# Fitting a minibinder to a bacterial cupin

The surface this binder covers combines strands bearing charged and hydrophobic side chains with loops rich in proline. It belongs to a bacterial cupin, and the binder is a helical miniprotein of 83 residues.

Target sequence: MFDLQDKNFNTPDEQHKPGRGTVDVVKLGGFVLRRLTFQPGWRWSEDVKPTGKTETCQIPHLNIHLAGRLGVRMEDGTEKEYGQGDISLIPPGHDAWVVGNGPVVIIEQTPQSEQK

Starting binder: SEAIRREIRADKFMLRLYLKGLNGIDRAIRKGGPASPRAIRRVRRLIRLAEDLIANPATPAQLGDAIGRANEFFNEFADDPNQ

The predicted pose of the binder on its target:
């Protein structure tokens, strides 16, 4: 059990700017939450992918899509597009990009089991 | 009970999801991707733990602990991929 706690993404604990994106990180009660803001033209494989590391993102994501449209391609060729109001569970082995001319805003976390 | 069996099934699904990501990272390491010896040991330990808990009877507490450890690794890996 923990006390009442709160955070605000506008005053994040950390901020990172990988390429044409901004990542606001808040840490609260053992959870890590990220607000992602991606500009048109953003693509994970161009803006985030570390040189010499993985070819696709291997981090699983639970995403809440707040604005814009995000394209996602899995290594098996499956392709989906998400927009405002969608909730997605994105497995390891993906690339992603902004669709269209509007910025994408997403709340993201790694998937978690229910704490007991 | 049926509720507990359902919880275990869901937890194993999440652990398989994490295992896929851990295996992807280990493949990159084997191809010469940069990683510290500590990061290599963490990834491989997590892989072994996940494989064991998936393949054998496991409690929700054991599965939750493994999921939490993998989650922590991915959060650290996202912030510093050279770890």

All structures and binding changes here are computed predictions, not measurements. Each step is compared with the working design, the best variant so far.

## Step 1: K20E

Q: Binder K20, in helix 1, rests against target P92. True or false: K20E leaves predicted binding about the same?

A: False; it falls sharply. No reliable pose emerges, perhaps because glutamate shortens the side chain and reverses its charge.

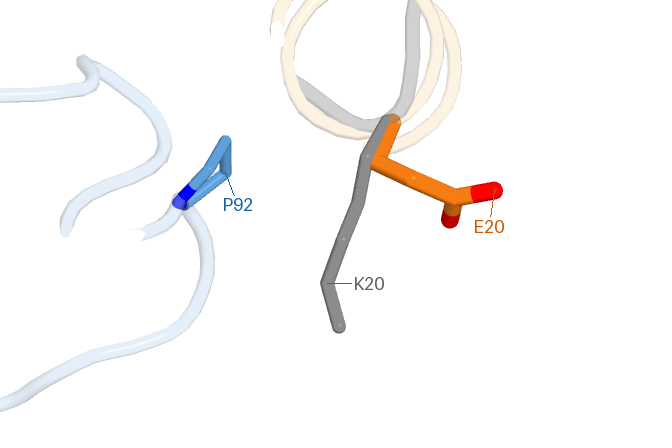
K20E overlaid on the earlier pose near target P92, with the old side chain gray, the new one orange and target residues blue. These views use one predicted model apiece and draw its polar contacts as dashes; the text follows the consensus of the predictions, so the two can differ.

## Step 2: K20L

Q: Does K20L, replacing that same lysine beside target P92, make a weaker or stronger partner?

A: Much weaker, the model predicts. The binder's placement is again uncertain, suggesting that hydrophobicity cannot replace lysine's reach or charge.

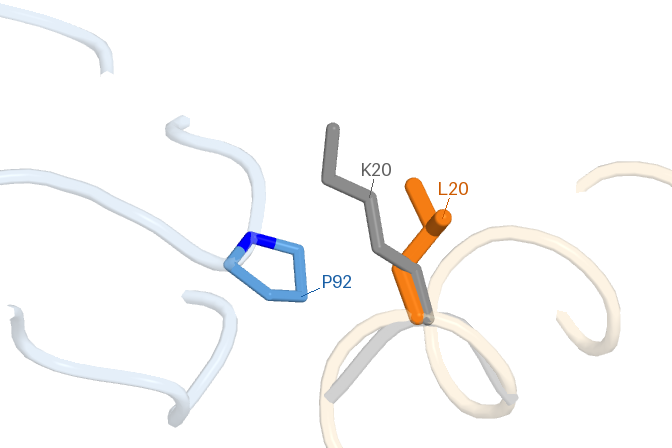
K20L overlaid on the earlier pose beside target P92.

## Step 3: A28V/A78S

Q: Binder A28 in helix 1 meets target T54, while A78 in helix 3 grazes target R34 and I59. Should A28V/A78S be avoided?

A: Yes, predicted binding drops. There is no dependable pose to explain why, and either substitution could be responsible.

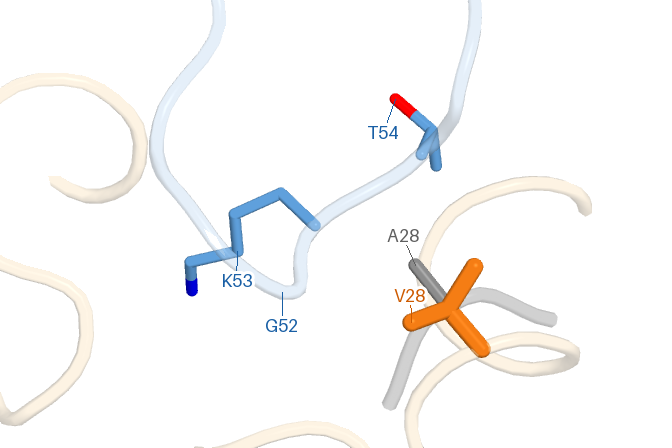
A28V near target G52, K53 and T54.

## Step 4: M14N/D79Y

Q: Binder M14 touches target P111 and Q112; binder D79 forms a salt bridge with target R34 near the negatively charged E14. True or false: M14N/D79Y leaves predicted binding about the same?

A: True, and the working design stays. Binder N14 makes only faint contact while Y79 meets target H16, so losses and gains may cancel.

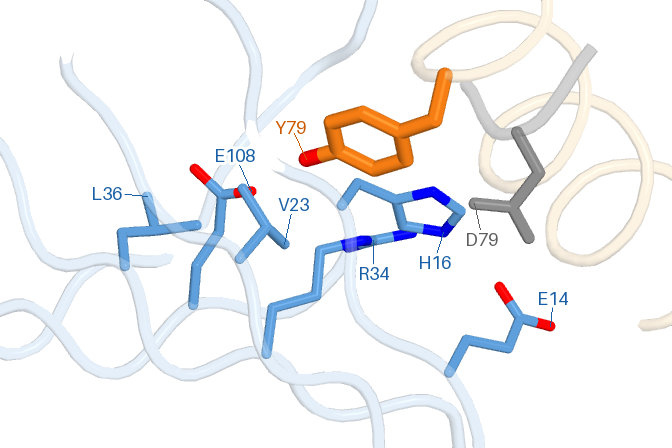
D79Y among target E14, H16 and R34.

## Step 5: G21N

Q: Binder G21, in helix 1, brushes target Q58 and P92. Is G21N a weaker or stronger partner?

A: Far weaker in the prediction, with no settled pose. Glycine probably lets the helix approach loops that leave little room for a side chain.

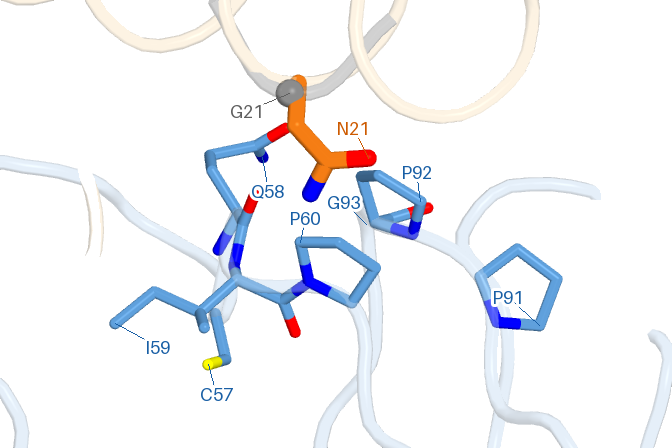
G21N overlaid on the earlier pose near target Q58, P60 and P92.

## Step 6: L17V/I25Y

Q: In helix 1, L17 nestles among target P60, P91, P92 and P111, and I25 meets target Q58. Should L17V/I25Y be avoided?

A: Yes, computed binding drops steeply, leaving no trustworthy pose. Valine may be too short, tyrosine too bulky, or both.

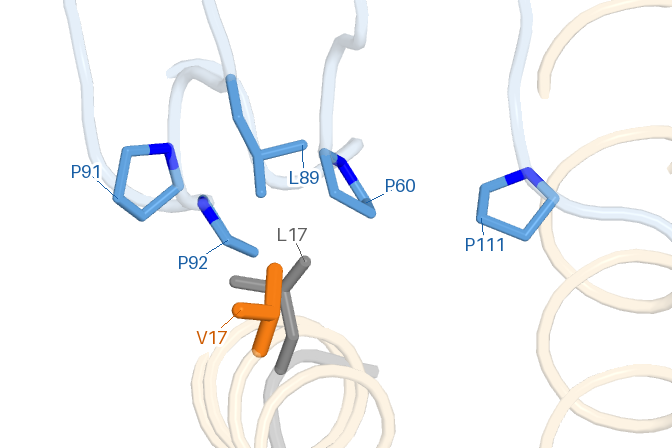
L17V among target P60, L89, P91, P92 and P111.

## Step 7: N75Y

Q: Binder N75, in helix 3, touches target V32 and hydrogen-bonds to target R34. True or false: N75Y is expected to bind about equally well?

A: False; predicted binding is far better, and this becomes the working design. The pose shifts, with Y75 lying against target R34 and I59 and binder D65 reaching target E114. The ring probably covers nonpolar surface that asparagine cannot.

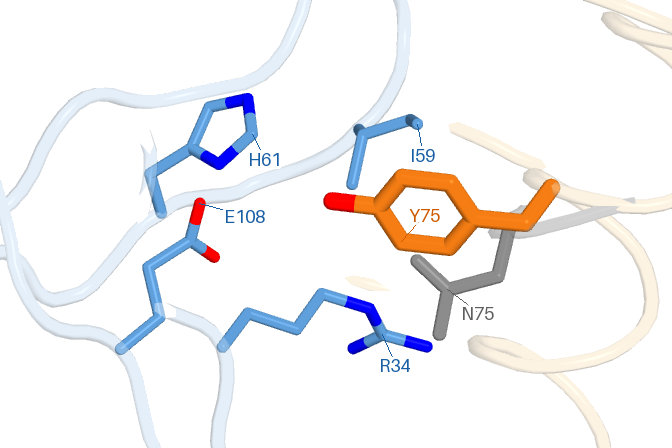
N75Y near target R34, I59 and E108, with the old binder overlaid on the new pose.

## Step 8: N71H

Q: Binder N71, in helix 3, hydrogen-bonds to target R34 and touches target T110. Does N71H weaken or strengthen the pairing?

A: It weakens it, by prediction. Histidine keeps the T110 contact but bonds to target E108 instead, suggesting that asparagine better fits this polar cluster.

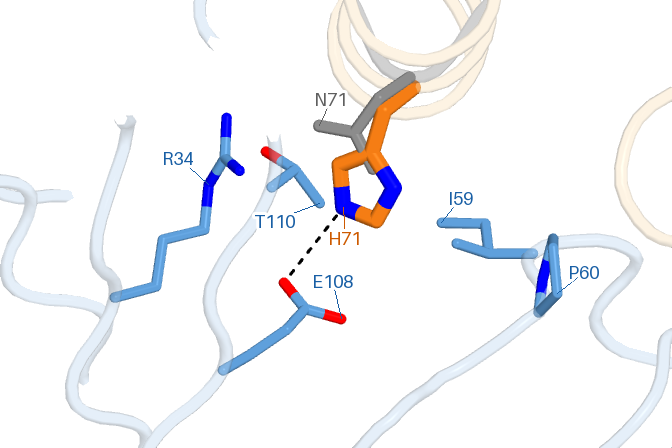
N71H beside target R34, E108 and T110.

## Step 9: E72I

Q: Next along the binder, E72 hydrogen-bonds to target S113. Should E72I be avoided?

A: Yes, modelled binding falls a long way. Isoleucine finds no stable partner, and binder D65 loses target E114. The glutamate may help secure the target's tail.

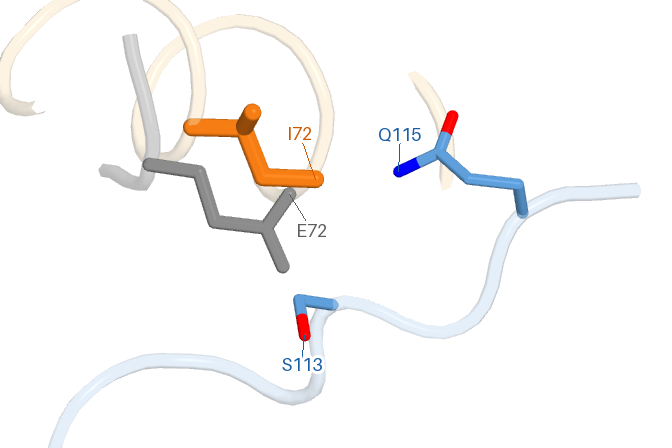
E72I near target S113 and Q115.

## Step 10: G21Y

Q: Binder G21 sits just within reach of target Q58 and P92. True or false: G21Y makes little predicted difference?

A: False; computed binding is far worse. As with asparagine, no convincing pose results, which again suggests crowding.

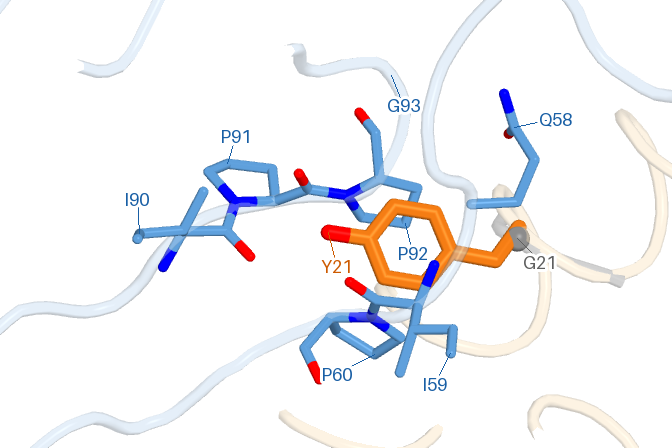
G21Y overlaid on the earlier pose near target Q58, P60 and P92.

## Step 11: F74A

Q: Binder F74, in helix 3, leans on target Q58 and I59. Is F74A a weaker or stronger partner?

A: Stronger, the model says, so F74A is carried forward. Alanine still touches I59, and binder A28 regains target T54. Removing the ring may let the helices settle more comfortably.

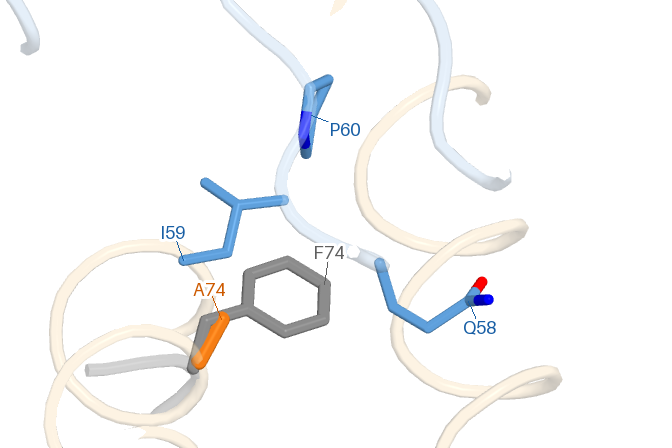
F74A beside target Q58, I59 and P60.

## Step 12: L17R

Q: Binder L17 now sits against target P60, L89 and P91. Should L17R be avoided?

A: Yes, predicted affinity plunges. Arginine bonds to the backbone of target H61 but loses P91. Placing a charge in this hydrophobic patch probably costs more than the bond returns.

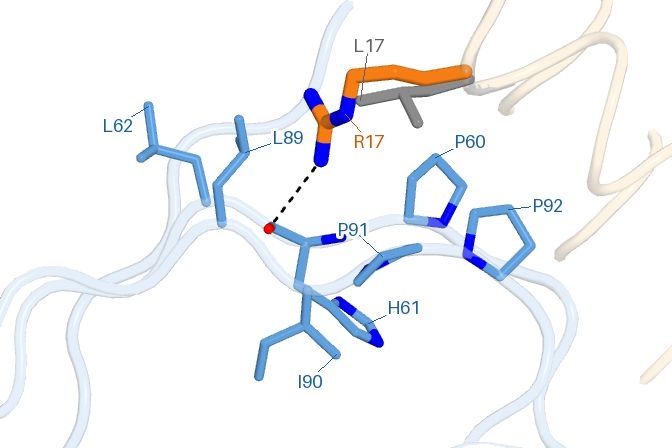
L17R among target P60, H61, L89 and P91.

## Step 13: F77T/A78Y

Q: Late in helix 3, F77 skims target G52 and T54, and A78 shares a backbone hydrogen bond with target G52. True or false: F77T/A78Y roughly matches the working design?

A: False; it is predicted to bind better, and both substitutions are kept. Y78 tucks among target W44, V48, P50, C57 and I59, hydrogen-bonding to target T54 and the backbone of T56 and Q58. T77 makes little contact. Filling this pocket plausibly helps, though neither substitution is tested alone.

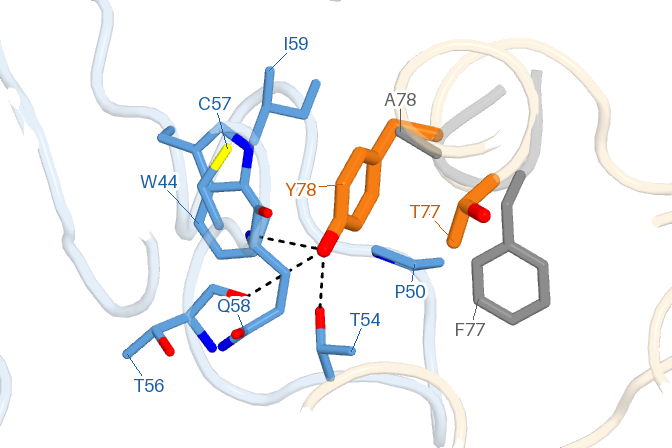
F77T/A78Y with target W44, P50, T54, C57 and I59.

## Step 14: G21H/D65N

Q: Binder G21 lies near target Q58 and P92, while D65 in helix 3 bonds to the backbone of target E114 despite their like charges. Is G21H/D65N weaker or stronger?

A: Much weaker, as modelled. N65 keeps the bond and H21 meets Q58, but helix 1 loses target L89. Earlier results at position 21 make histidine the likelier cause.

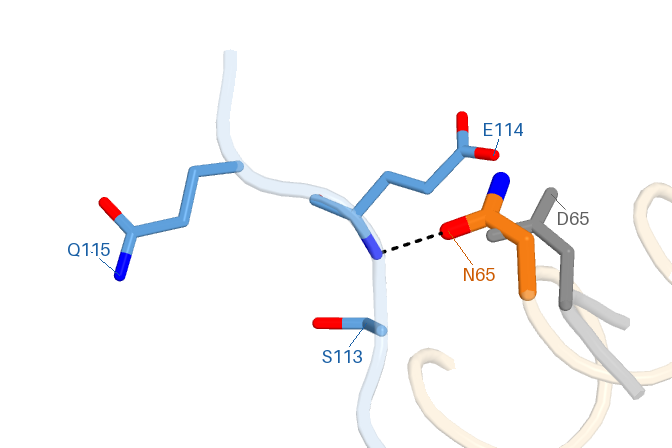
D65N beside target S113, E114 and Q115.

## Step 15: P34D/N71S

Q: Binder loop residue P34 rests on target G52 and K53, and binder N71 hydrogen-bonds to target R34 and T110. Should P34D/N71S be avoided?

A: Yes, expected binding declines. D34 has no lasting contact, and S71 touches T110 without either bond. Both losses could matter.

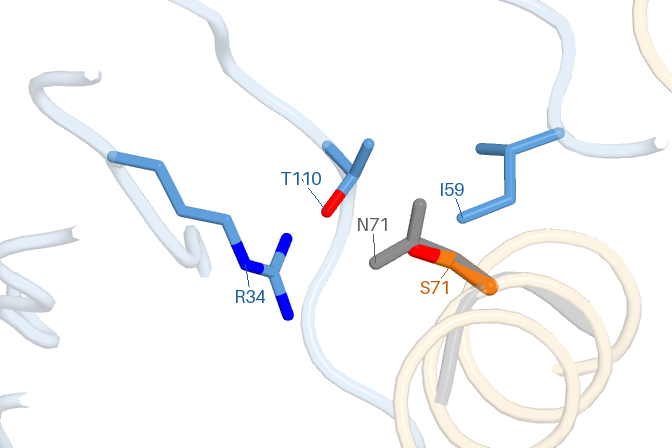
N71S near target R34, I59 and T110.

## Step 16: Y75D

Q: Binder Y75 covers target R34 and I59 and hydrogen-bonds to target E108. True or false: Y75D preserves predicted binding?

A: False; the variant is computed to bind worse. Aspartate forms a salt bridge with R34, apparently too little to replace the ring's contacts, and binder N71 loses its hydrogen bonds.

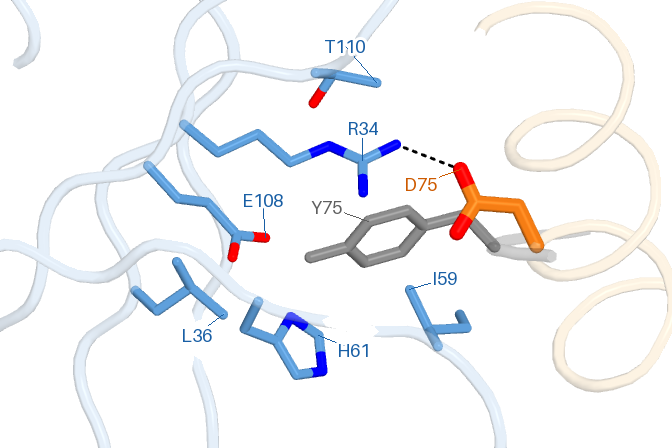
Y75D among target R34, I59 and E108.

## Step 17: A28E/A74V

Q: Binder A28 meets target T54, and binder A74 only grazes target I59. Is A28E/A74V a weaker or stronger partner?

A: Weaker, according to the prediction. E28 adds target K53 and V74 presses on I59, but binder M14 and D65 lose their partners. The extra bulk may nudge the binder out of place.

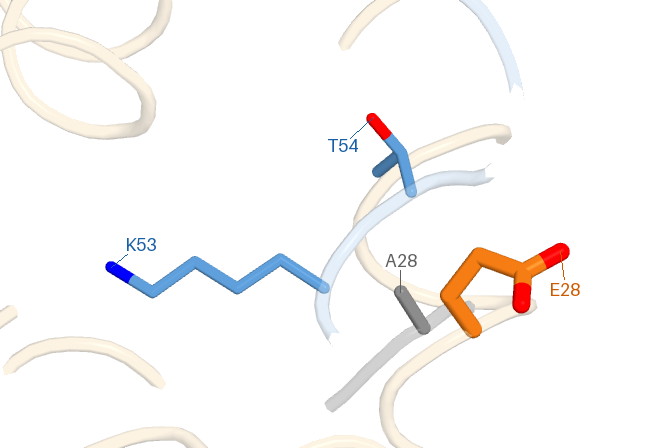
A28E beside target K53 and T54.

## Step 18: Y18V/Q83D

Q: Y18 in helix 1 lies against target P60, and the binder's terminal Q83 bonds through its backbone to target K53. Should Y18V/Q83D be avoided?

A: Yes, modelled binding drops heavily. V18 retains P60, but D83 disengages and binder M14, L17 and N71 lose contacts. The two substitutions' effects cannot be separated.

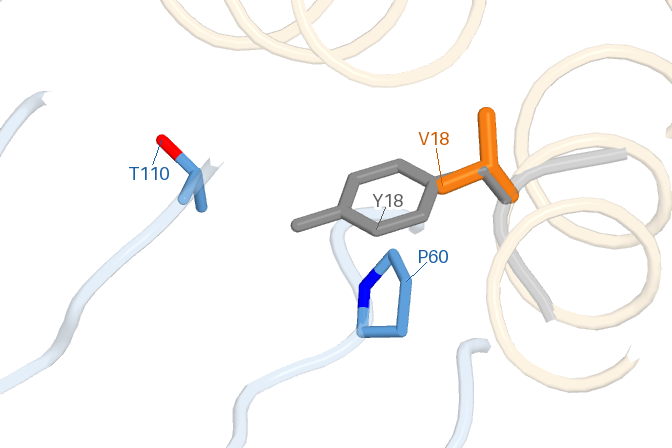
Y18V near target P60 and T110.

## Step 19: P34D

Q: Binder P34 touches target G52 and K53. True or false: P34D alone leaves predicted binding about the same?

A: False; it falls sharply. Aspartate again lets go of the target, suggesting that proline's rigid ring holds the loops together. The contacts don't explain why the loss is milder alongside N71S.

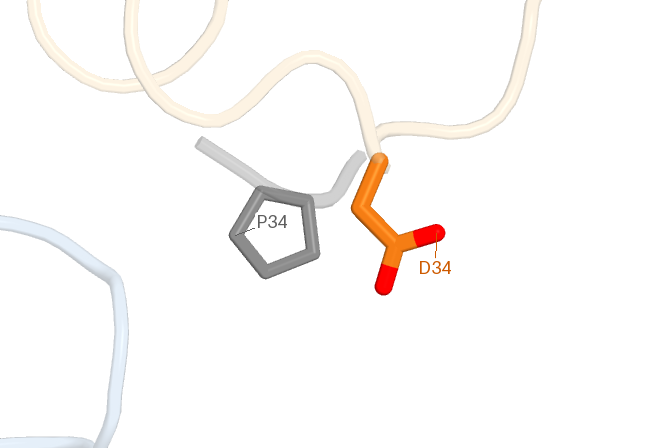
P34D, with the old binder overlaid on the new pose and no target residue close enough to draw.

## What this target wants

The best design carries F74A/N75Y/F77T/A78Y and is predicted to bind far better than the start, with a confidently modelled interface.

Final binder: SEAIRREIRADKFMLRLYLKGLNGIDRAIRKGGPASPRAIRRVRRLIRLAEDLIANPATPAQLGDAIGRANEFAYETYDDPNQ

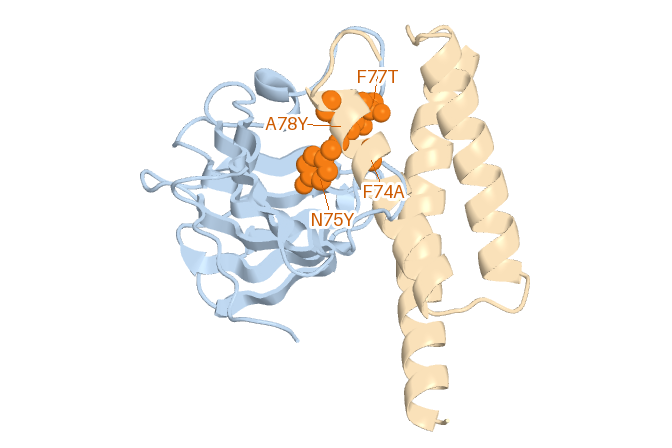
The final complex, with the target pale blue, the binder pale orange and side chains that differ from the start as orange spheres.

On binder helix 1, the predictions favor leucine at 17 against the target's prolines and L89, lysine at 20 and glycine at 21. Proline suits position 34 in the following loop.

On helix 3, they favor tyrosine at 75 over target R34 and I59, a small alanine at 74, and tyrosine at 78 in the pocket by target W44, tested together with threonine at 77. Binder N71 and E72 supply hydrogen bonds worth keeping.

The predictions argue against side chains at 21, arginine at 17, acidic residues at 20, 34 or 75, and isoleucine at 72. Added bulk at 28 also looks unpromising, though it appears only in paired substitutions.